An arginine on one of the target's strands lies at the heart of this site, offering a positive charge beside the hydrophobic side chains of an isoleucine and a phenylalanine. The target is the peptidyl-prolyl cis-trans isomerase cyp3 of Schizosaccharomyces pombe, and its partner is a helical minibinder of 63 residues.

Target sequence: MSTEPVVFMDIAIDGRLLGRIKIRLFSSIVPKTAENFRQFCTGETLGVNQKPIGYKNSTFHRIIQGFMIQGGDFVSGDGTGSATIFNSRTFPDENFTLKHDRPGLLSMANAGKDSNGCQFFITTVPCDFLDGKHVVFGEVIEGYDIVKEIESTPVGANSRPKSNVAIVECGEM

Starting binder: GEREKRLKRYKKQFAEAAAQFKKAIKELKAAKKGEGEKRRRLEERIYSAGWEMWVFAYMIAHA

Predicted complex (target, then binder):
């Protein structure tokens, strides 16, 4: 019997280790979206230089307190980068079956219709105004307190955290 | 109270996003057509700033 993949992210803020977030991926509902995220967690996808690409050593670059934390831009670090495991810069919206109906959901950031890449966000409130616009693909099953600590990080211009909020290790459980 | 503090914060954040939106549009208009990657990054910045404006407008309305 197959189980939904569980991935992890170990978080540091300015080099101080906070702990591990564990995320269940909804592979049965959004298999392509979940697999894209899983491979960037494991680092099994190789870039053009034949080195792993993915979330290890990337940051949460955008925090909107009372709403969500956003990261996954391992290309540019500022919200303008994109990569996929599908030999393309972006991939289509897989479906909108899952709704933004609770905190702790993972959803794909995008730049409009059918523009999913590597960036994602984690909700800290229900966000029904995003339904049908962003693909929900996972949920935090452990370490939500770490998500809340990230959320509380002071921000400057462009909602960018003033501290370095980094995924110092990630993978599949 | 707490609602007034949230509204003040959201209104400030909306204004900051609007300024970034306008700045990115100005930069895109100044970019040359042969600068495809620069233009693409600017278009993404415009979209991102517009998305933040929409989010903060929503949060102001529901504060």
């Amino acid at each position: 019997m197959s189980t939904e993949p569980v991935v992890f992210m170990d978080i540091a803020i300015d080099g101080r280790l906070l702990g591990r977030i564990k995320i269940r991926l909804f592979s049965s509902i959004v298999p392509k979206t979940a697999e894209n995220f899983r491979q960037f967690c494991t680092g099994e996808t190789l870039g053009v230089n034949q080195k792993p690409i993915g979330y290890k050593n990337s940051t949460f670059h955008r925090i909107i307190q009372g709403f969500m934390i956003q990261g996954g831009d391992f290309v540019s670090g500022d919200g303008t980068g994109s990569a996929t495991i599908f030999n393309s810069r972006t991939f289509p919206d897989e479906n909108f079956t899952l709704k933004h109906d609770r905190p702790g959901l993972l959803s794909m950031a995008n730049a409009g219709k059918d523009s999913n890449g590597c960036q994602f966000f984690i909700t800290t409130v229900p966000c029904d105004f995003l339904d049908g616009k962003h693909v929900v693909f996972g949920e935090v099953i452990e370490g939500y307190d770490i998500v809340k600590e990230i959320e509380s990080t002071p921000v400057g211009a462009n909602s960018r955290p003033k501290s370095n909020v980094a995924i110092v290790e990630c993978g599949e459980m | 109270g707490e609602r007034e503090k949230r509204l003040k914060r959201y209104k400030k954040q909306f204004a900051e996003a609007a300024a970034q939106f306008k700045k990115a549009i100005k930069e895109l208009k100044a970019a040359k057509k042969g600068e495809g990657e620069k233009r693409r990054r600017l278009e993404e910045r415009i979209y991102s700033a517009g998305w933040e404006m929409w989010v903060f407008a929503y949060m102001i309305a529901h504060a």

That arginine is the target's Arg62, and the binder faces it with its second helix. Every structure and every change in binding described here is computed, and none has been checked by experiment.

## Variant 1

Q: Do Trp51→Phe, Glu52→Leu and Ala63→Val do anything to binding at all?

A: Yes, they are predicted to weaken it. The binder's Trp51 lies against the target's Arg62, Phe67, Leu130 and His134, hydrogen bonding to the last, while the smaller Phe keeps only Leu130. Leu cannot make the salt bridge and hydrogen bond that tie the binder's Glu52 to the target's Arg62 and Ser159. Either loss could matter, whereas binder position 63 makes no lasting contact in either form.

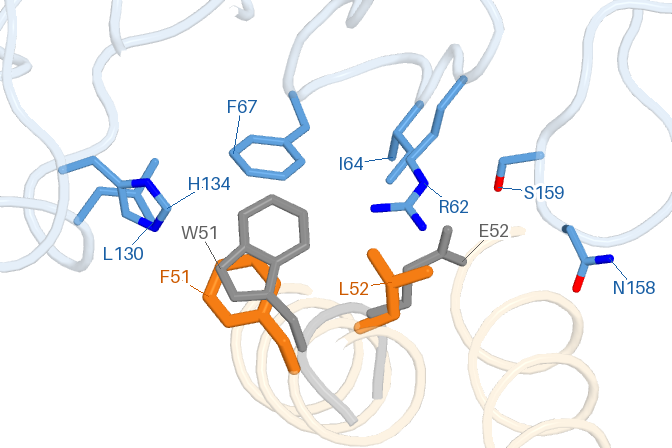
Trp51→Phe and Glu52→Leu, with old side chains gray, new ones orange, and target residues including Arg62, Phe67 and His134 blue. Throughout, dashed lines are the polar contacts of just the one model drawn; the text follows the consensus of the predictions, so the two can differ.

## Variant 2

Q: I'm curious: do Tyr47→Met and Glu52→Asp leave the target bound more firmly than the starting design does?

A: No, far less firmly, by prediction. No reliable bound arrangement emerges, so only the old contacts offer clues. The binder's Tyr47 rests on the target's Ala111 and Gly112 and hydrogen bonds to the Gly112 backbone. Met probably gives up that bond, and the shorter Asp may struggle to reach the target's Arg62.

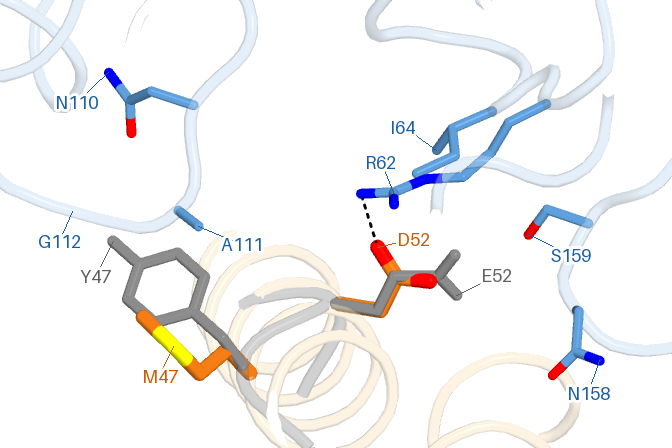
Tyr47→Met and Glu52→Asp with the target's Arg62, Ala111, Gly112 and Ser159.

## Variant 3

Q: Which tag fits Gln20→Ala: better, worse or tie?

A: Better, as computed. On the binder's first helix, Gln20 leans on the target's loop residue Asn158, which Ala only grazes. Reduced contact does not by itself explain the gain. The swap is carried forward in the best design so far.

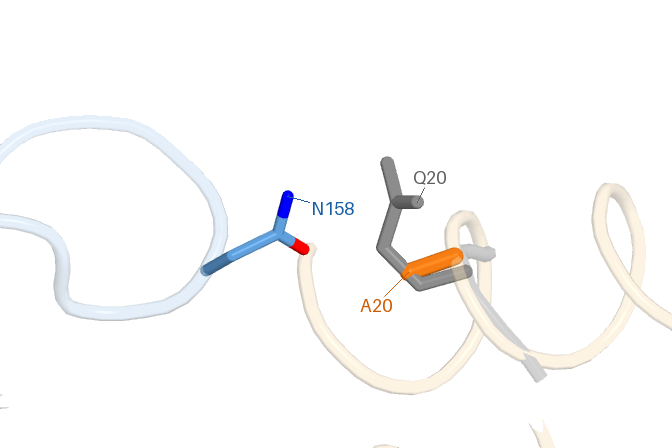
Gln20→Ala beside the target's Asn158.

## Variant 4

Q: Can you tell me whether Met59→Phe improves or worsens binding?

A: Neither; it looks neutral in the prediction. The binder's Met59 touches the target's Ile64 and Phe67, while Phe touches Phe67 and Phe129. One hydrophobic contact replaces another, plausibly an even trade, although the binder's Arg45 also gains a salt bridge to the target's Asp78. Met stays.

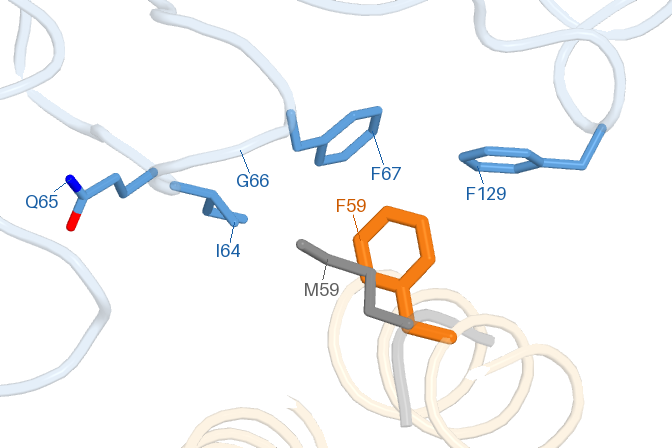
Met59→Phe among the target's Ile64, Phe67 and Phe129.

## Variant 5

Q: How do Arg9→Asn, Ala20→Leu and Met59→Ser alter the way the binder recognises the target?

A: Predicted recognition worsens sharply. In the binder, Asn9 loses a faint contact with the target's Gln65, and Leu20 settles against the target's Asn158. Small, polar Ser59 abandons the target's Ile64 and Phe67. Uncovering that hydrophobic patch is a likely cost, but the three swaps cannot be separated.

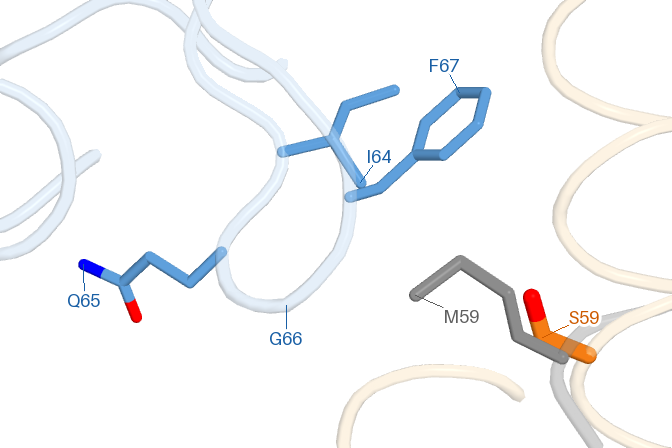
Met59→Ser with the target's Ile64 and Phe67.

## Variant 6

Q: Do Arg40→Asn, Trp51→Ile and Phe56→Val have any effect on binding?

A: Yes, they are expected to weaken it greatly, and the binder's placement becomes uncertain. Beforehand, its Arg40 lies against the target's Arg89, its Trp51 against the target's Arg62, Phe67 and His134, and its Phe56 against the target's Ile64. Replacing two aromatics with smaller, beta-branched side chains may both reduce buried surface and unsettle the helix.

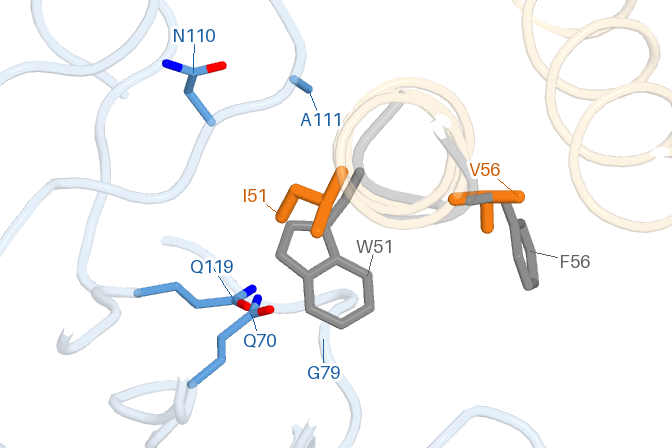
Trp51→Ile and Phe56→Val, with the old binder overlaid on the new pose, near the target's Gln70, Asn110 and Gln119.

## Variant 7

Q: What is your view: do Tyr10→His, Glu52→Tyr and Tyr58→Met hold the target more firmly than the best design so far?

A: No, the modelled hold is much weaker. The binder's Tyr52 gives up the salt bridge but hydrogen bonds to the target's Arg62 and Gln70 and reaches its Met68. Meanwhile, the binder's Trp51 slips off that arginine. Binder residues His10 and Met58 still meet the target, lightly at Gln65 and more fully at Phe129, respectively. These contacts single out no culprit.

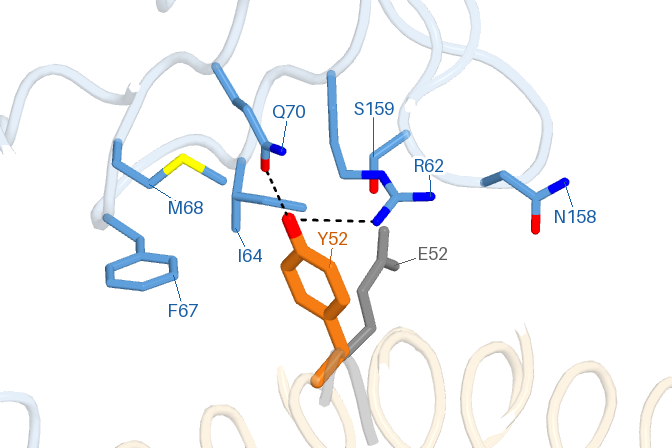
Glu52→Tyr with the target's Arg62, Ile64, Met68 and Gln70.

## Variant 8

Q: Better, worse or tie: how would you tag Arg40→Asp, Val55→Met and Tyr58→Met?

A: Worse, by a wide predicted margin, with no dependable model of the complex. Asp might suit the target's nearby Arg89, but any benefit is hidden. The binder's Val55 sits on the target's Phe67, where a longer Met might crowd, and removing the binder's Tyr58 takes a ring away from the target's Phe129.

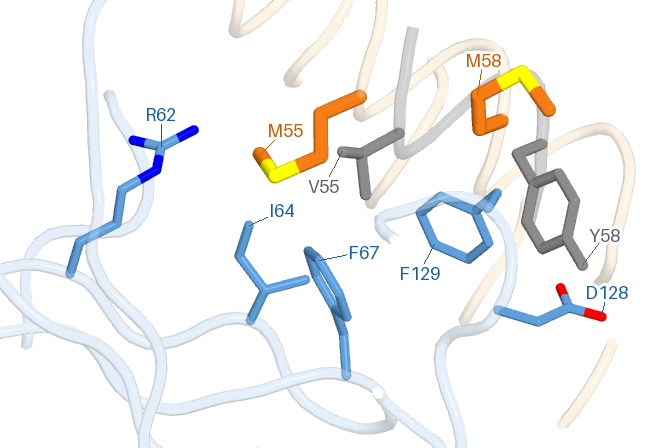
Val55→Met and Tyr58→Met with the target's Phe67 and Phe129.

## Variant 9

Q: Would you say Tyr10→Gln, Arg41→Tyr and Trp51→Thr improve or worsen binding?

A: They worsen it severely in the calculation, which cannot place the binder with confidence. In the best design so far, the binder's Tyr10 and Arg41 only brush the target, so suspicion falls on Trp51. Thr is probably too small to span the target's Arg62, Phe67 and His134.

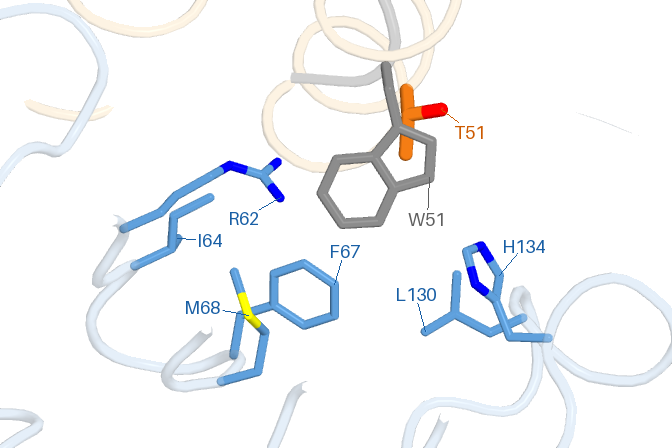
Trp51→Thr with the target's Arg62, Phe67 and His134.

## Variant 10

Q: How does recognition of the target change with Ala20→Glu and Arg41→Lys?

A: Recognition is predicted to improve. The binder's Lys41 rests against the target's loop residue Thr80, which Arg only skims, while the binder's Glu20 grazes the target's Asn158 much as Ala does. The closer fit of Lys may help, though neither swap is tested alone. Both are carried forward.

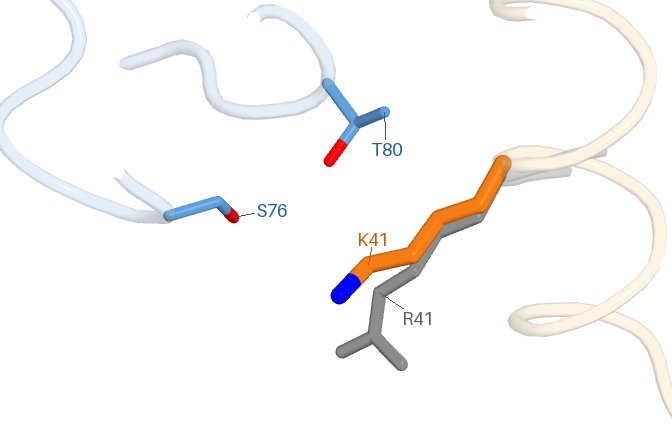
Arg41→Lys beside the target's Ser76 and Thr80.

## Variant 11

Q: Do Gln13→Trp and Met59→Gln do anything to binding?

A: Yes, computed binding falls steeply, and no trustworthy pose remains. The binder's Gln13 scarcely reaches the target's Val155, and bulky Trp may not fit there. At binder position 59, Gln puts a polar amide where Met meets the target's Ile64, probably a poor match for that greasy surface.

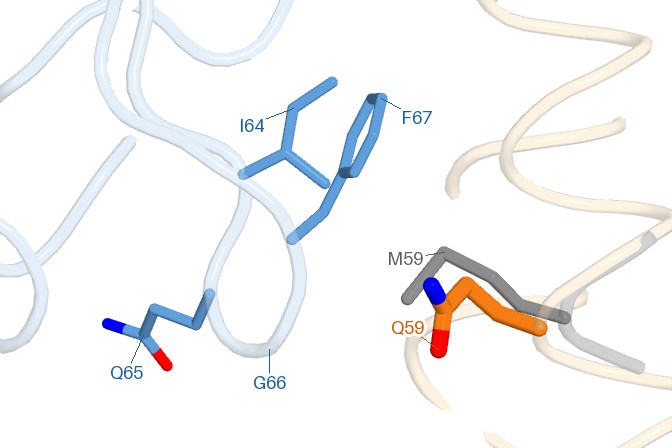
Met59→Gln with the target's Ile64 and Phe67.

## Variant 12

Q: I'd welcome your insight: does Tyr58→Met alone leave the target bound more firmly?

A: No, far less firmly, according to the prediction. Met still touches the target's Phe129, but the binder's Glu52 loses its hydrogen bond to the target's Ser159, and the binder's Met59 leaves the target's Ile64. New contacts appear too, including a salt bridge from the binder's Lys41 to the target's Asp78. Flexible Met may let the helix settle less favorably, which could also contribute to variants 7 and 8.

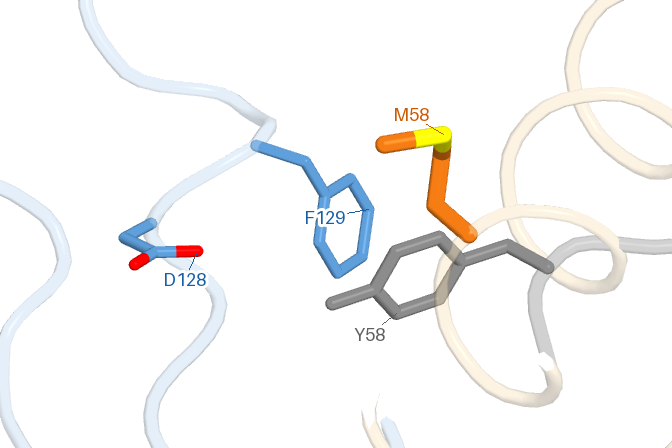
Tyr58→Met beside the target's Asp128 and Phe129.

## Variant 13

Q: Which label belongs on Glu44→Ile, Ser48→Asn and Met59→Phe: better, worse or tie?

A: Better, as modelled. The binder's Ile44 trades a salt bridge with the target's Arg89 for contact with Thr80 of the target. Its Asn48 hydrogen bonds to the target's Gly79 backbone instead of Arg62, and its Phe59 meets the target's Phe67 and Phe129 instead of Ile64. The gain comes even though the binder's Trp51 loses its hydrogen bond to the target's His134. Since Met59→Phe alone ties in variant 4, the other swaps or the combination may be responsible. All three are kept.

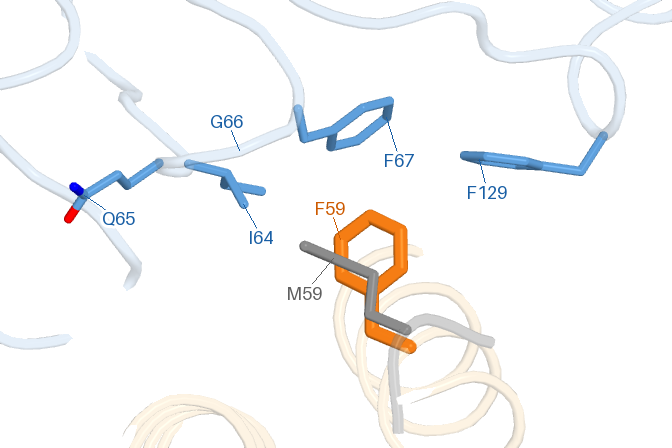
Met59→Phe with the target's Ile64, Phe67 and Phe129.

## Variant 14

Q: Can you tell whether Arg40→Glu, Glu52→Tyr and Tyr58→Ile improve or worsen binding?

A: Neither; predicted binding is about the same. The binder's Glu40 turns a like-charge encounter with the target's Arg89 into a salt bridge. Its Tyr52 loses a salt bridge but hydrogen bonds to the target's Arg62 and Gln70, its Ile58 still touches the target's Phe129, and its Trp51 regains the bond to the target's His134. Gains and losses may cancel, and these swaps are not kept.

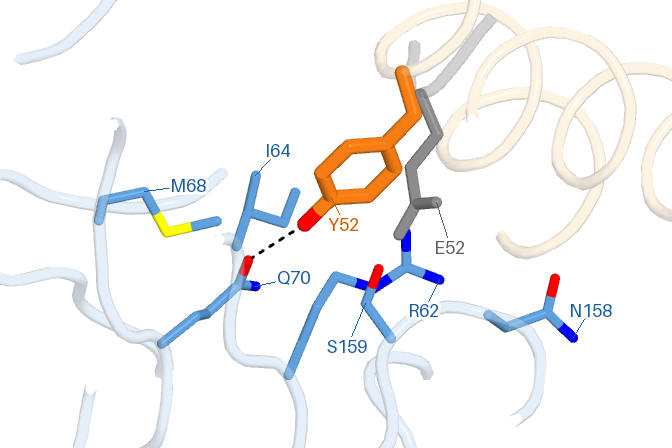
Glu52→Tyr among the target's Arg62, Met68 and Gln70.

## What the target wants

The best design overall is variant 13, predicted to bind far better than the start. It carries Gln20→Glu, Arg41→Lys, Glu44→Ile, Ser48→Asn and Met59→Phe.

Final binder: GEREKRLKRYKKQFAEAAAEFKKAIKELKAAKKGEGEKRRKLEIRIYNAGWEMWVFAYFIAHA

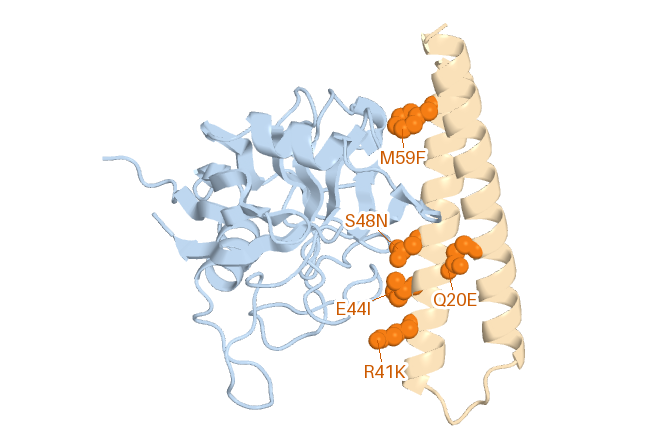
The final complex, with the target pale blue, the binder pale orange, and side chains that differ from the start as orange spheres.

The predictions favor a hydrophobic, largely aromatic face on the binder's second helix. There, Trp51, Trp54, Val55, Phe56, Tyr58 and Phe59 cover the target's Arg62, Ile64, Phe67 and Phe129. Polar contacts border this face: the binder's Glu52 pairs with the target's Arg62 and Ser159, while its Tyr47 and Asn48 hydrogen bond to target loop backbones. The favored combinations also set the binder's Lys41 and Ile44 against the target's Thr80.

The clearest swap to avoid is Met at binder position 58, although Ile there, like Tyr at 52, is tolerated in one combination. The predictions also disfavor smaller side chains at binder position 51, Leu or Asp at 52, and polar residues at 59, though each of those warnings rests on variants with several swaps.